Interviewer: Which surface of the target does the binder cover?

Designer: A helix and the neighbouring strands and loop of a bacterial ABM domain-containing protein. The binder is an antibody Fv. Every structure here, and every gain or loss, is computed rather than measured.

Interviewer: The target sequence is: MSVLIRFSPPSLTADQYDQAVGRLNEAGVFPADGLDYEICYGSDDNLRVSQVWDTREQLDAFGARLTPILSELGINPGEPEILEVHNVIHRGERG

The starting design is: VH: QVQLVQSGAEVKKPGSSVKVSCKASGYNIRNAPIEWVRQAPGQGLEWMGIIDPSDDKTDYNQRFKGRVTITADESTSTAYMELSSLRSEDTAVYYCARPRIFGLGHLGLWGQGTLVTVSS VL: DIVMTQTPLSLSVTPGQPASISCRSSQSLVRDGDLNLLHWYLQKPGQSPQLLIYEASYRFSGVPDRFSGSGSGTDFTLKISRVEAEDVGVYYCMQSLEGPYTFGQGTKLEIK

Here is the predicted structure of the unmutated complex.
Amino acid sequence: MSVLIRFSPPSLTADQYDQAVGRLNEAGVFPADGLDYEICYGSDDNLRVSQVWDTREQLDAFGARLTPILSELGINPGEPEILEVHNVIHRGERG
Amino acid sequence: QVQLVQSGAEVKKPGSSVKVSCKASGYNIRNAPIEWVRQAPGQGLEWMGIIDPSDDKTDYNQRFKGRVTITADESTSTAYMELSSLRSEDTAVYYCARPRIFGLGHLGLWGQGTLVTVSS
Amino acid sequence: DIVMTQTPLSLSVTPGQPASISCRSSQSLVRDGDLNLLHWYLQKPGQSPQLLIYEASYRFSGVPDRFSGSGSGTDFTLKISRVEAEDVGVYYCMQSLEGPYTFGQGTKLEIK
């Protein structure tokens, strides 16, 4: 079952996000199995992150790699929301 | 303000059942598993089972041989653990716990515990 | 079931001295090549357990840096570099590789 996870950290800057992505790349986590999209959006120190995963298990496996990196960088991910994906319409697809 | 708040202490007779509640607040209960762990007086921790939020699928420690039932009610944000055919050795503190919403099974959030006393 | 064995079962430490607790599993706790699904908890007197270390070596939020975890596969260690009075309680390791999830027997830490 495909899921969307929505992170709404109390505070997240572009520099913090870029550092986290850099650490994940260094650890070989990306490209992550089952990750369809990751989108980082918002402004100033109030960035949000949304991801779409093929399965909840793949999201959880990613989370095991993500959690220590966020802790090392002092990033509080908050309590993300997880929702079932009903549909995704990719660029150039009919809805 | 994410927390798990459990129902109060209970005194039960052998052969009866107990149903302990675990109310989740500050998040959607279906976003993470709820696990149950018990501790008999002066003893260690014993894992009882888990409910998977995505499909309400459960997995139980076979030591309890079908006496344990774990359920969740999203509308009330509450998980339940029911233990049937109680014996005196079931006297314990019963905890609900939750891993991080993502990641693999490292119970970071615990309820306050519910003492269940089974005596004649 | 995966059996978790802690040693020692009891430990009496002078304040300011180090402490070391061992946890051994009956099978490897490694997933995906290098992810160790072994966690450490402290239960202080009269309290619920609290997470100290997750995935063998990572400190949970708010845990002092005098606590550290190490090891891989089947052999794991929790170390406290300088024991303080608030560290009194029972320490448990737990595996989350496969159900039923299992705890070690516990190690009671006391101040002498």

Numbering runs sequentially along each chain, and binder residues are marked VH or VL. How does the first round, VH R100F + VL R31Y, fare?

Designer: It ranks far higher than the start, and both changes stay. VH Phe100 lies against target Thr67, as the arginine did, while VL Tyr31 reaches target Ala61, where its predecessor had no steady partner. Elsewhere, VH Asn31 gains hydrogen bonds to the backbone of target Pro80 and Ile82, and VL Asp32 forms a salt bridge with target Arg65. Aromatic rings may suit this helix better than positive charges, but neither change can be credited alone.

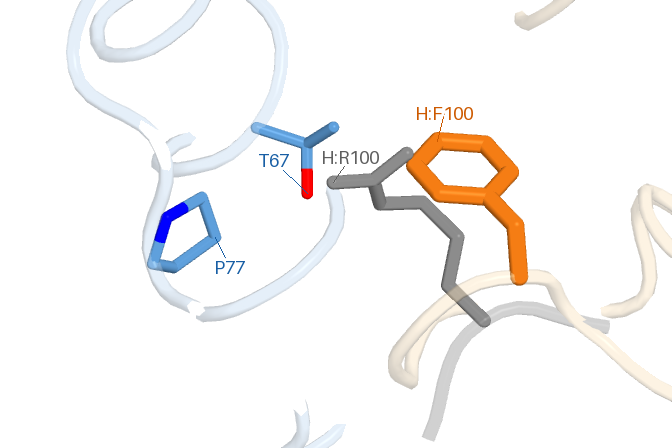
VH R100F beside target Thr67 and Pro77, with the old side chain gray, the new one orange and target residues blue. Here and below, any dashes link polar atoms that lie close in one sampled model; the description keeps to bonds found in a majority of the models.

Interviewer: What about VH S54F + F102V?

Designer: The pair ranks higher and is carried forward. VH Ser54 had no lasting contact, whereas phenylalanine spreads over target Met1, Val3, Ile82, Leu83 and Glu84. The smaller VH Val102 keeps target Leu59 and Gly63 but gives up Ile5, Phe7 and Pro80. The new packing on the strands plausibly outweighs that loss.

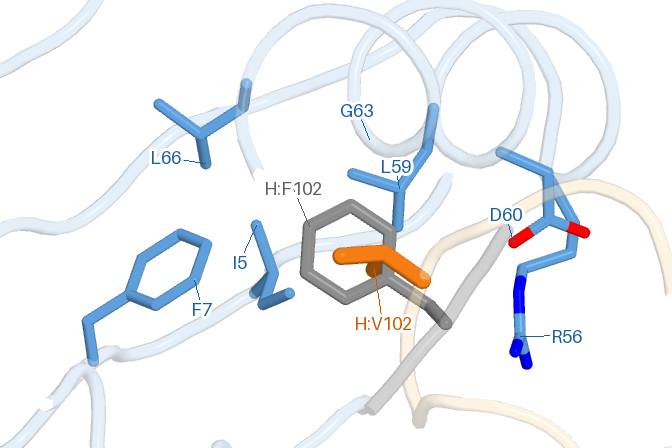
VH F102V near target Ile5, Phe7, Leu59 and Gly63.

Interviewer: And VL D34Q + L35N?

Designer: That ranks far lower than the best design so far. VL Asp34 paired with target Arg65, and VL Leu35 rested against the same residue. Two neutral amides probably sacrifice both charge attraction and nonpolar cover, though the variant has no reliable predicted placement.

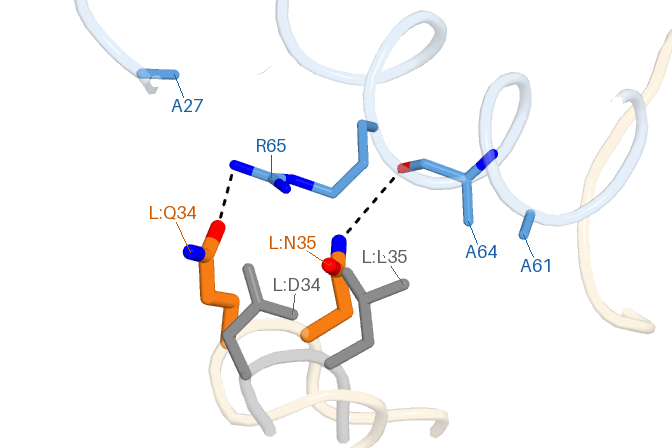
VL D34Q + L35N with target Ala61, Ala64 and Arg65.

Interviewer: How does VH Y27N + VL Y54R compare?

Designer: It also ranks far lower. VH Tyr27 lay against target Glu79, and the framework residue VL Tyr54 covered target Thr67 and Pro68. Losing two broad rings may remove support on both sides of the site, but the new complex is too uncertain to describe.

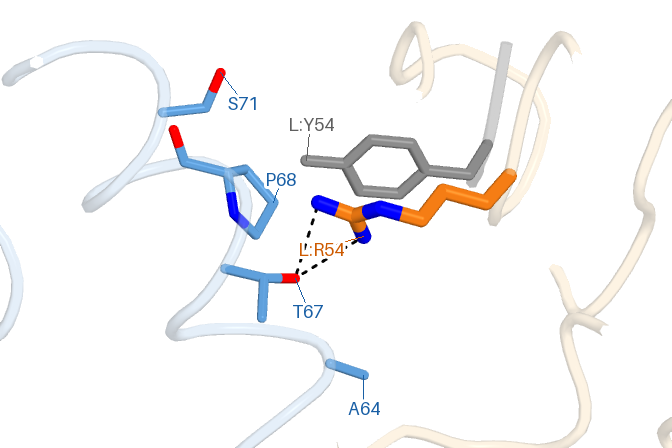
VL Y54R near target Thr67 and Pro68.

Interviewer: What happens with VH R98N + I101H?

Designer: The design ranks far lower. In CDR-H3, VH Arg98 made a salt bridge with target Glu79, and VH Ile101 touched target Pro80 and Ile82. Asparagine has no charge and histidine is more polar than isoleucine, which could explain the drop. There is no trustworthy pose to check this against.

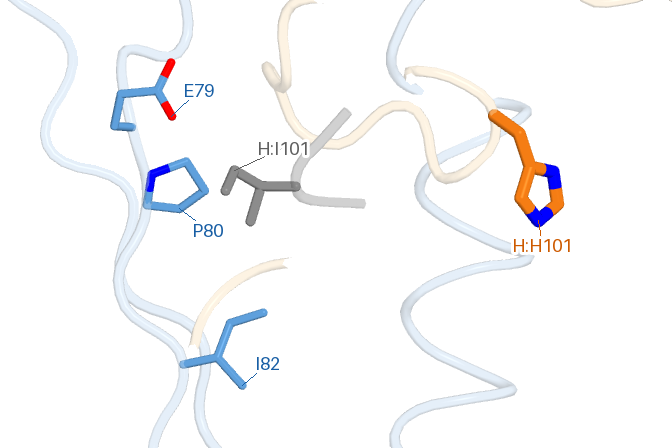
VH I101H, laid onto the earlier design's pose, with target Glu79, Pro80 and Ile82.

Interviewer: And VH N31R by itself?

Designer: It ranks lower. VH Asn31 hydrogen-bonded to the backbone of target Pro80 and Ile82 and, through its own backbone, to Arg56. Arginine trades these for a bond to the backbone of target Glu79 and a salt bridge with Glu81, while VH Tyr27 loses its contact. The short amide seems to fit this strand edge better.

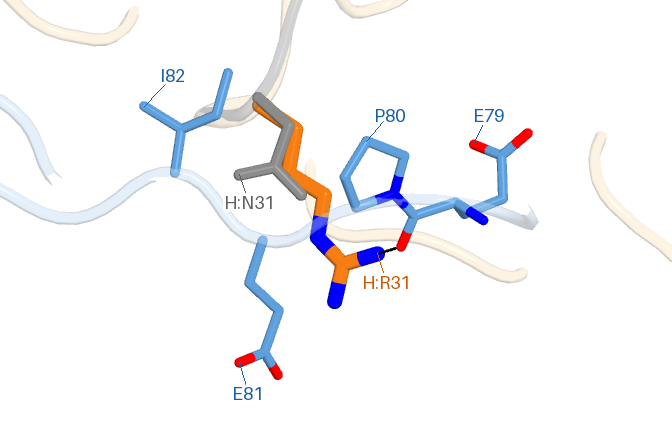
VH N31R alongside target Glu79, Pro80, Glu81 and Ile82.

Interviewer: Where does VH F54L + V102F land?

Designer: Lower than the best design so far. VH Phe102 recovers its earlier contacts, but VH Leu54 reaches only target Met1, leaving Val3 and Ile82 through Glu84. This suggests that the ring is worth more at VH position 54 than at 102, although neither change is seen alone.

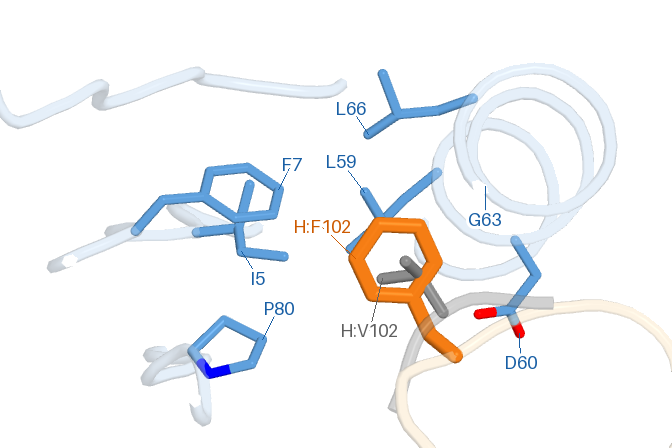
VH V102F among target Ile5, Phe7, Leu59, Gly63 and Pro80.

Interviewer: What does VH I101F do?

Designer: This change ranks higher and is kept. Isoleucine touched target Pro80 and Ile82, while phenylalanine settles among Phe7, Leu66, Leu70, Pro77 and Pro80. Filling that hydrophobic pocket between helix, strand and loop is the likely benefit. Target Arg56 also switches partners, losing hydrogen bonds to the binder's backbone and gaining a salt bridge with VH Asp52.

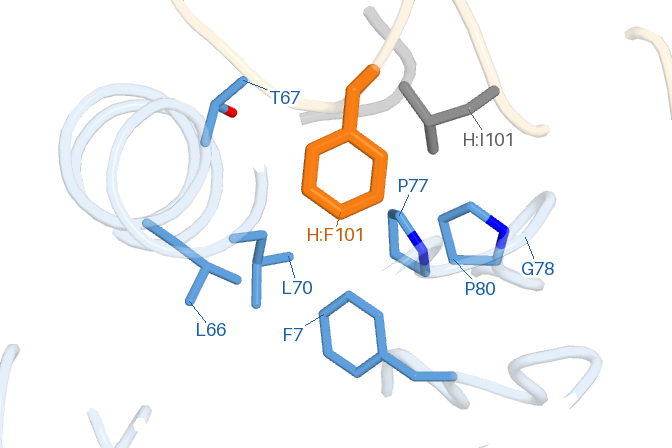
VH I101F with target Phe7, Leu66, Leu70, Pro77 and Pro80.

Interviewer: How about VL D34Y + L35F?

Designer: Together they rank far lower. VL Phe35 touches more of the helix, adding target Ala61 and Ala64, but VL Tyr34 only grazes target Arg65. The salt bridges from VL Asp34 and Asp32 both vanish, and extra packing apparently cannot replace them.

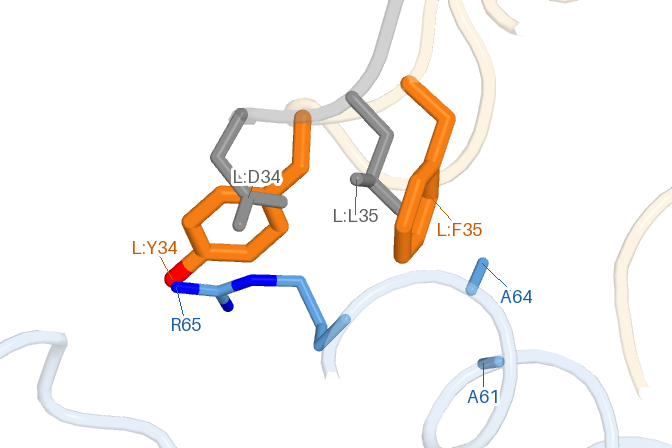
VL D34Y + L35F beside target Ala61, Ala64 and Arg65.

Interviewer: The next round is VH F101W + VL D32W. What is the result?

Designer: A far lower rank. VH Trp101 stays in the pocket and bonds to the backbone of target Gly78, but loses Leu70. VL Trp32 meets target Ala61 and holds Arg65 by a backbone hydrogen bond instead of a salt bridge. The cost could lie in the lost charge, the bulkier ring in the pocket, or both.

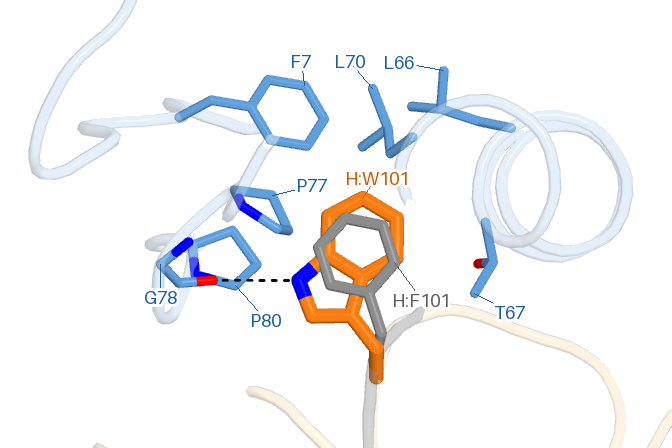
VH F101W near target Phe7, Leu66, Leu70 and Gly78.

Interviewer: And VL Y54Q alone?

Designer: It ranks lower. Tyrosine covered target Thr67 and Pro68, whereas glutamine hardly reaches Thr67, and VH Phe100 loses its contact there too. The flat ring probably both covers the helix and steadies its neighbour.

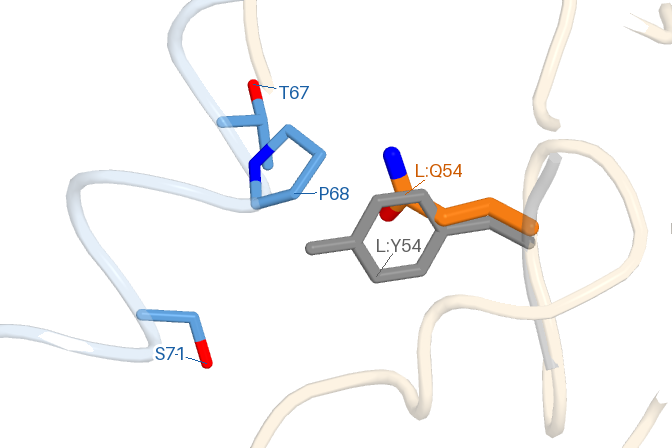
VL Y54Q with target Thr67, Pro68 and Ser71.

Interviewer: What about VL E55M, next door in CDR-L2?

Designer: Methionine ranks lower. It keeps the glutamate's contact with target Ala64 and adds Pro68, so the contacts do not explain the drop.

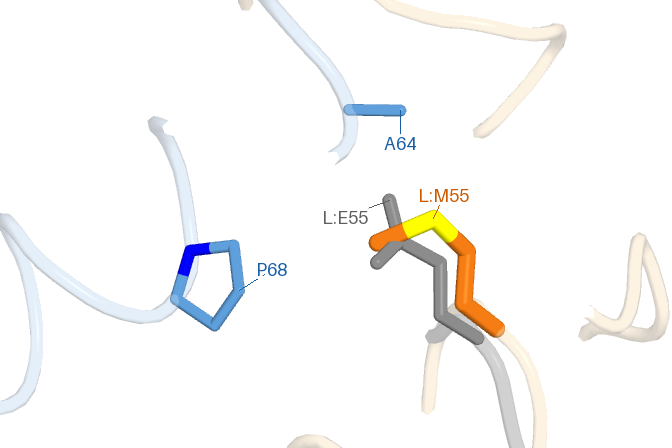
VL E55M beside target Ala64 and Pro68.

Interviewer: How does VH F54M + VL L35E do?

Designer: That combination ranks far lower. VH Met54 keeps most of the ring's partners, exchanging target Val3 for Met1. VL Glu35 forms a salt bridge with target Arg65, where leucine simply packed, but VL Asp32 and VH Asp52 lose theirs. A third acid may crowd that arginine, and flexible methionine may cover the strands less well.

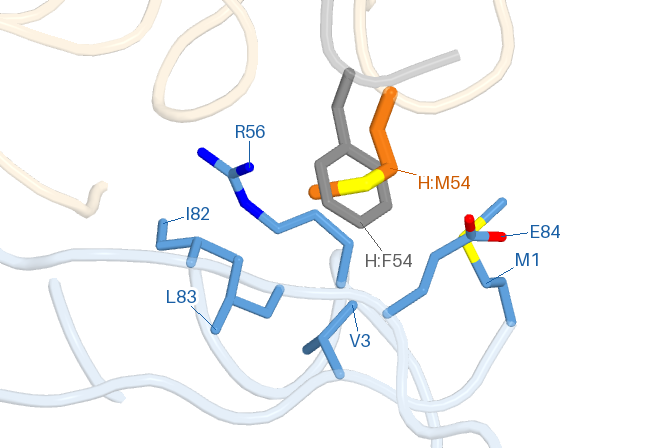
VH F54M near target Met1, Val3, Ile82, Leu83 and Glu84.

Interviewer: And VH R98E + G103K?

Designer: Far lower than the best design so far. VH Glu98 loses the salt bridge to target Glu79 and would be expected to repel it. VH Gly103 sat close to target Asp60, Gly63 and Ala64, while lysine merely brushes Asp60 without pairing with it.

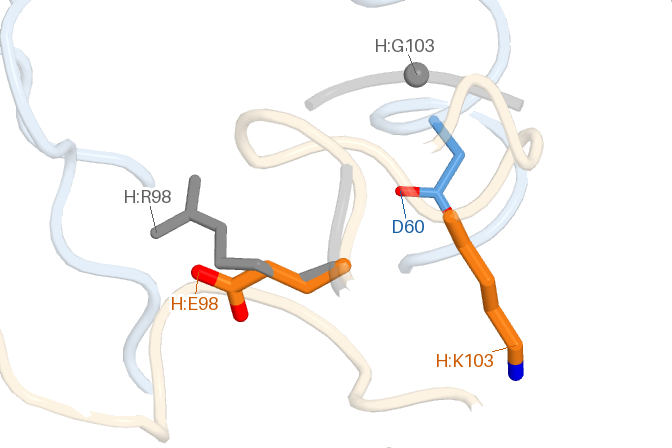
VH R98E + G103K with target Asp60, the old binder laid onto the new pose.

Interviewer: What of VH R98L + G103N, at the same positions?

Designer: Again the design ranks far lower, this time without a dependable pose. Leucine cannot pair with target Glu79, and asparagine may lack room where glycine approached the helix. Every variant that removes VH Arg98 fares badly, though each carries a second change.

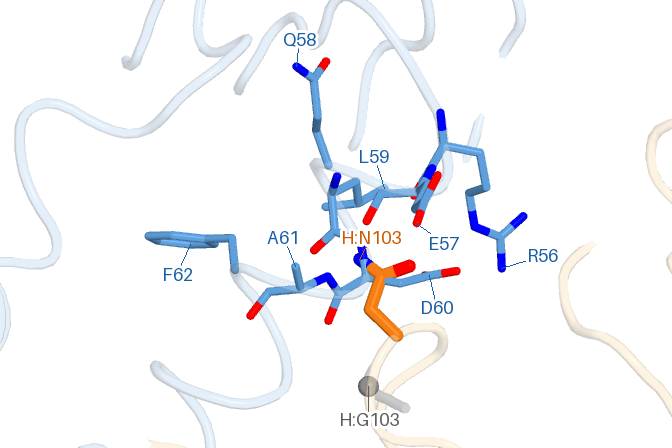
VH G103N, laid onto the earlier design's pose, beside target Arg56 through Phe62.

Interviewer: Which design is best overall?

Designer: The one with VH S54F + R100F + I101F + F102V and VL R31Y. It ranks far higher than the start, and its interface is predicted with confidence.

Its sequence is: VH: QVQLVQSGAEVKKPGSSVKVSCKASGYNIRNAPIEWVRQAPGQGLEWMGIIDPFDDKTDYNQRFKGRVTITADESTSTAYMELSSLRSEDTAVYYCARPFFVGLGHLGLWGQGTLVTVSS VL: DIVMTQTPLSLSVTPGQPASISCRSSQSLVYDGDLNLLHWYLQKPGQSPQLLIYEASYRFSGVPDRFSGSGSGTDFTLKISRVEAEDVGVYYCMQSLEGPYTFGQGTKLEIK

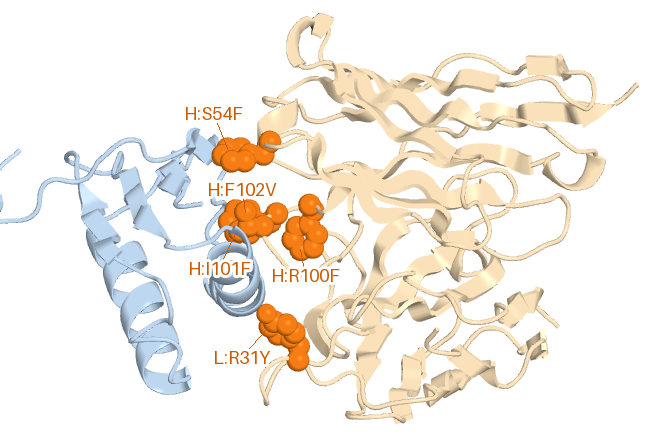
The final complex, with the target pale blue, the binder pale orange and side chains that differ from the start as orange spheres.

Interviewer: So what does this target want from a binder?

Designer: The predictions favor aromatic rings on its nonpolar patches. Single changes support VH Phe101 in the pocket around target Phe7 and Leu70, and VL Tyr54 over target Thr67 and Pro68. Paired changes point to VH Phe54 on the strands, with VH Phe100 and VL Tyr31 on the helix.

Around those rings, they favor matched polar partners: VH Arg98 for target Glu79, VL Asp32 and Asp34 for target Arg65 with VL Leu35 alongside, and VH Asn31 for the strand backbone. They also favor keeping VL Glu55 and, less certainly, VH Gly103. They argue against trading those salt bridges for bulk, swapping the rings at either chain's position 54 for flexible side chains, or assuming that an extra contact means a better design.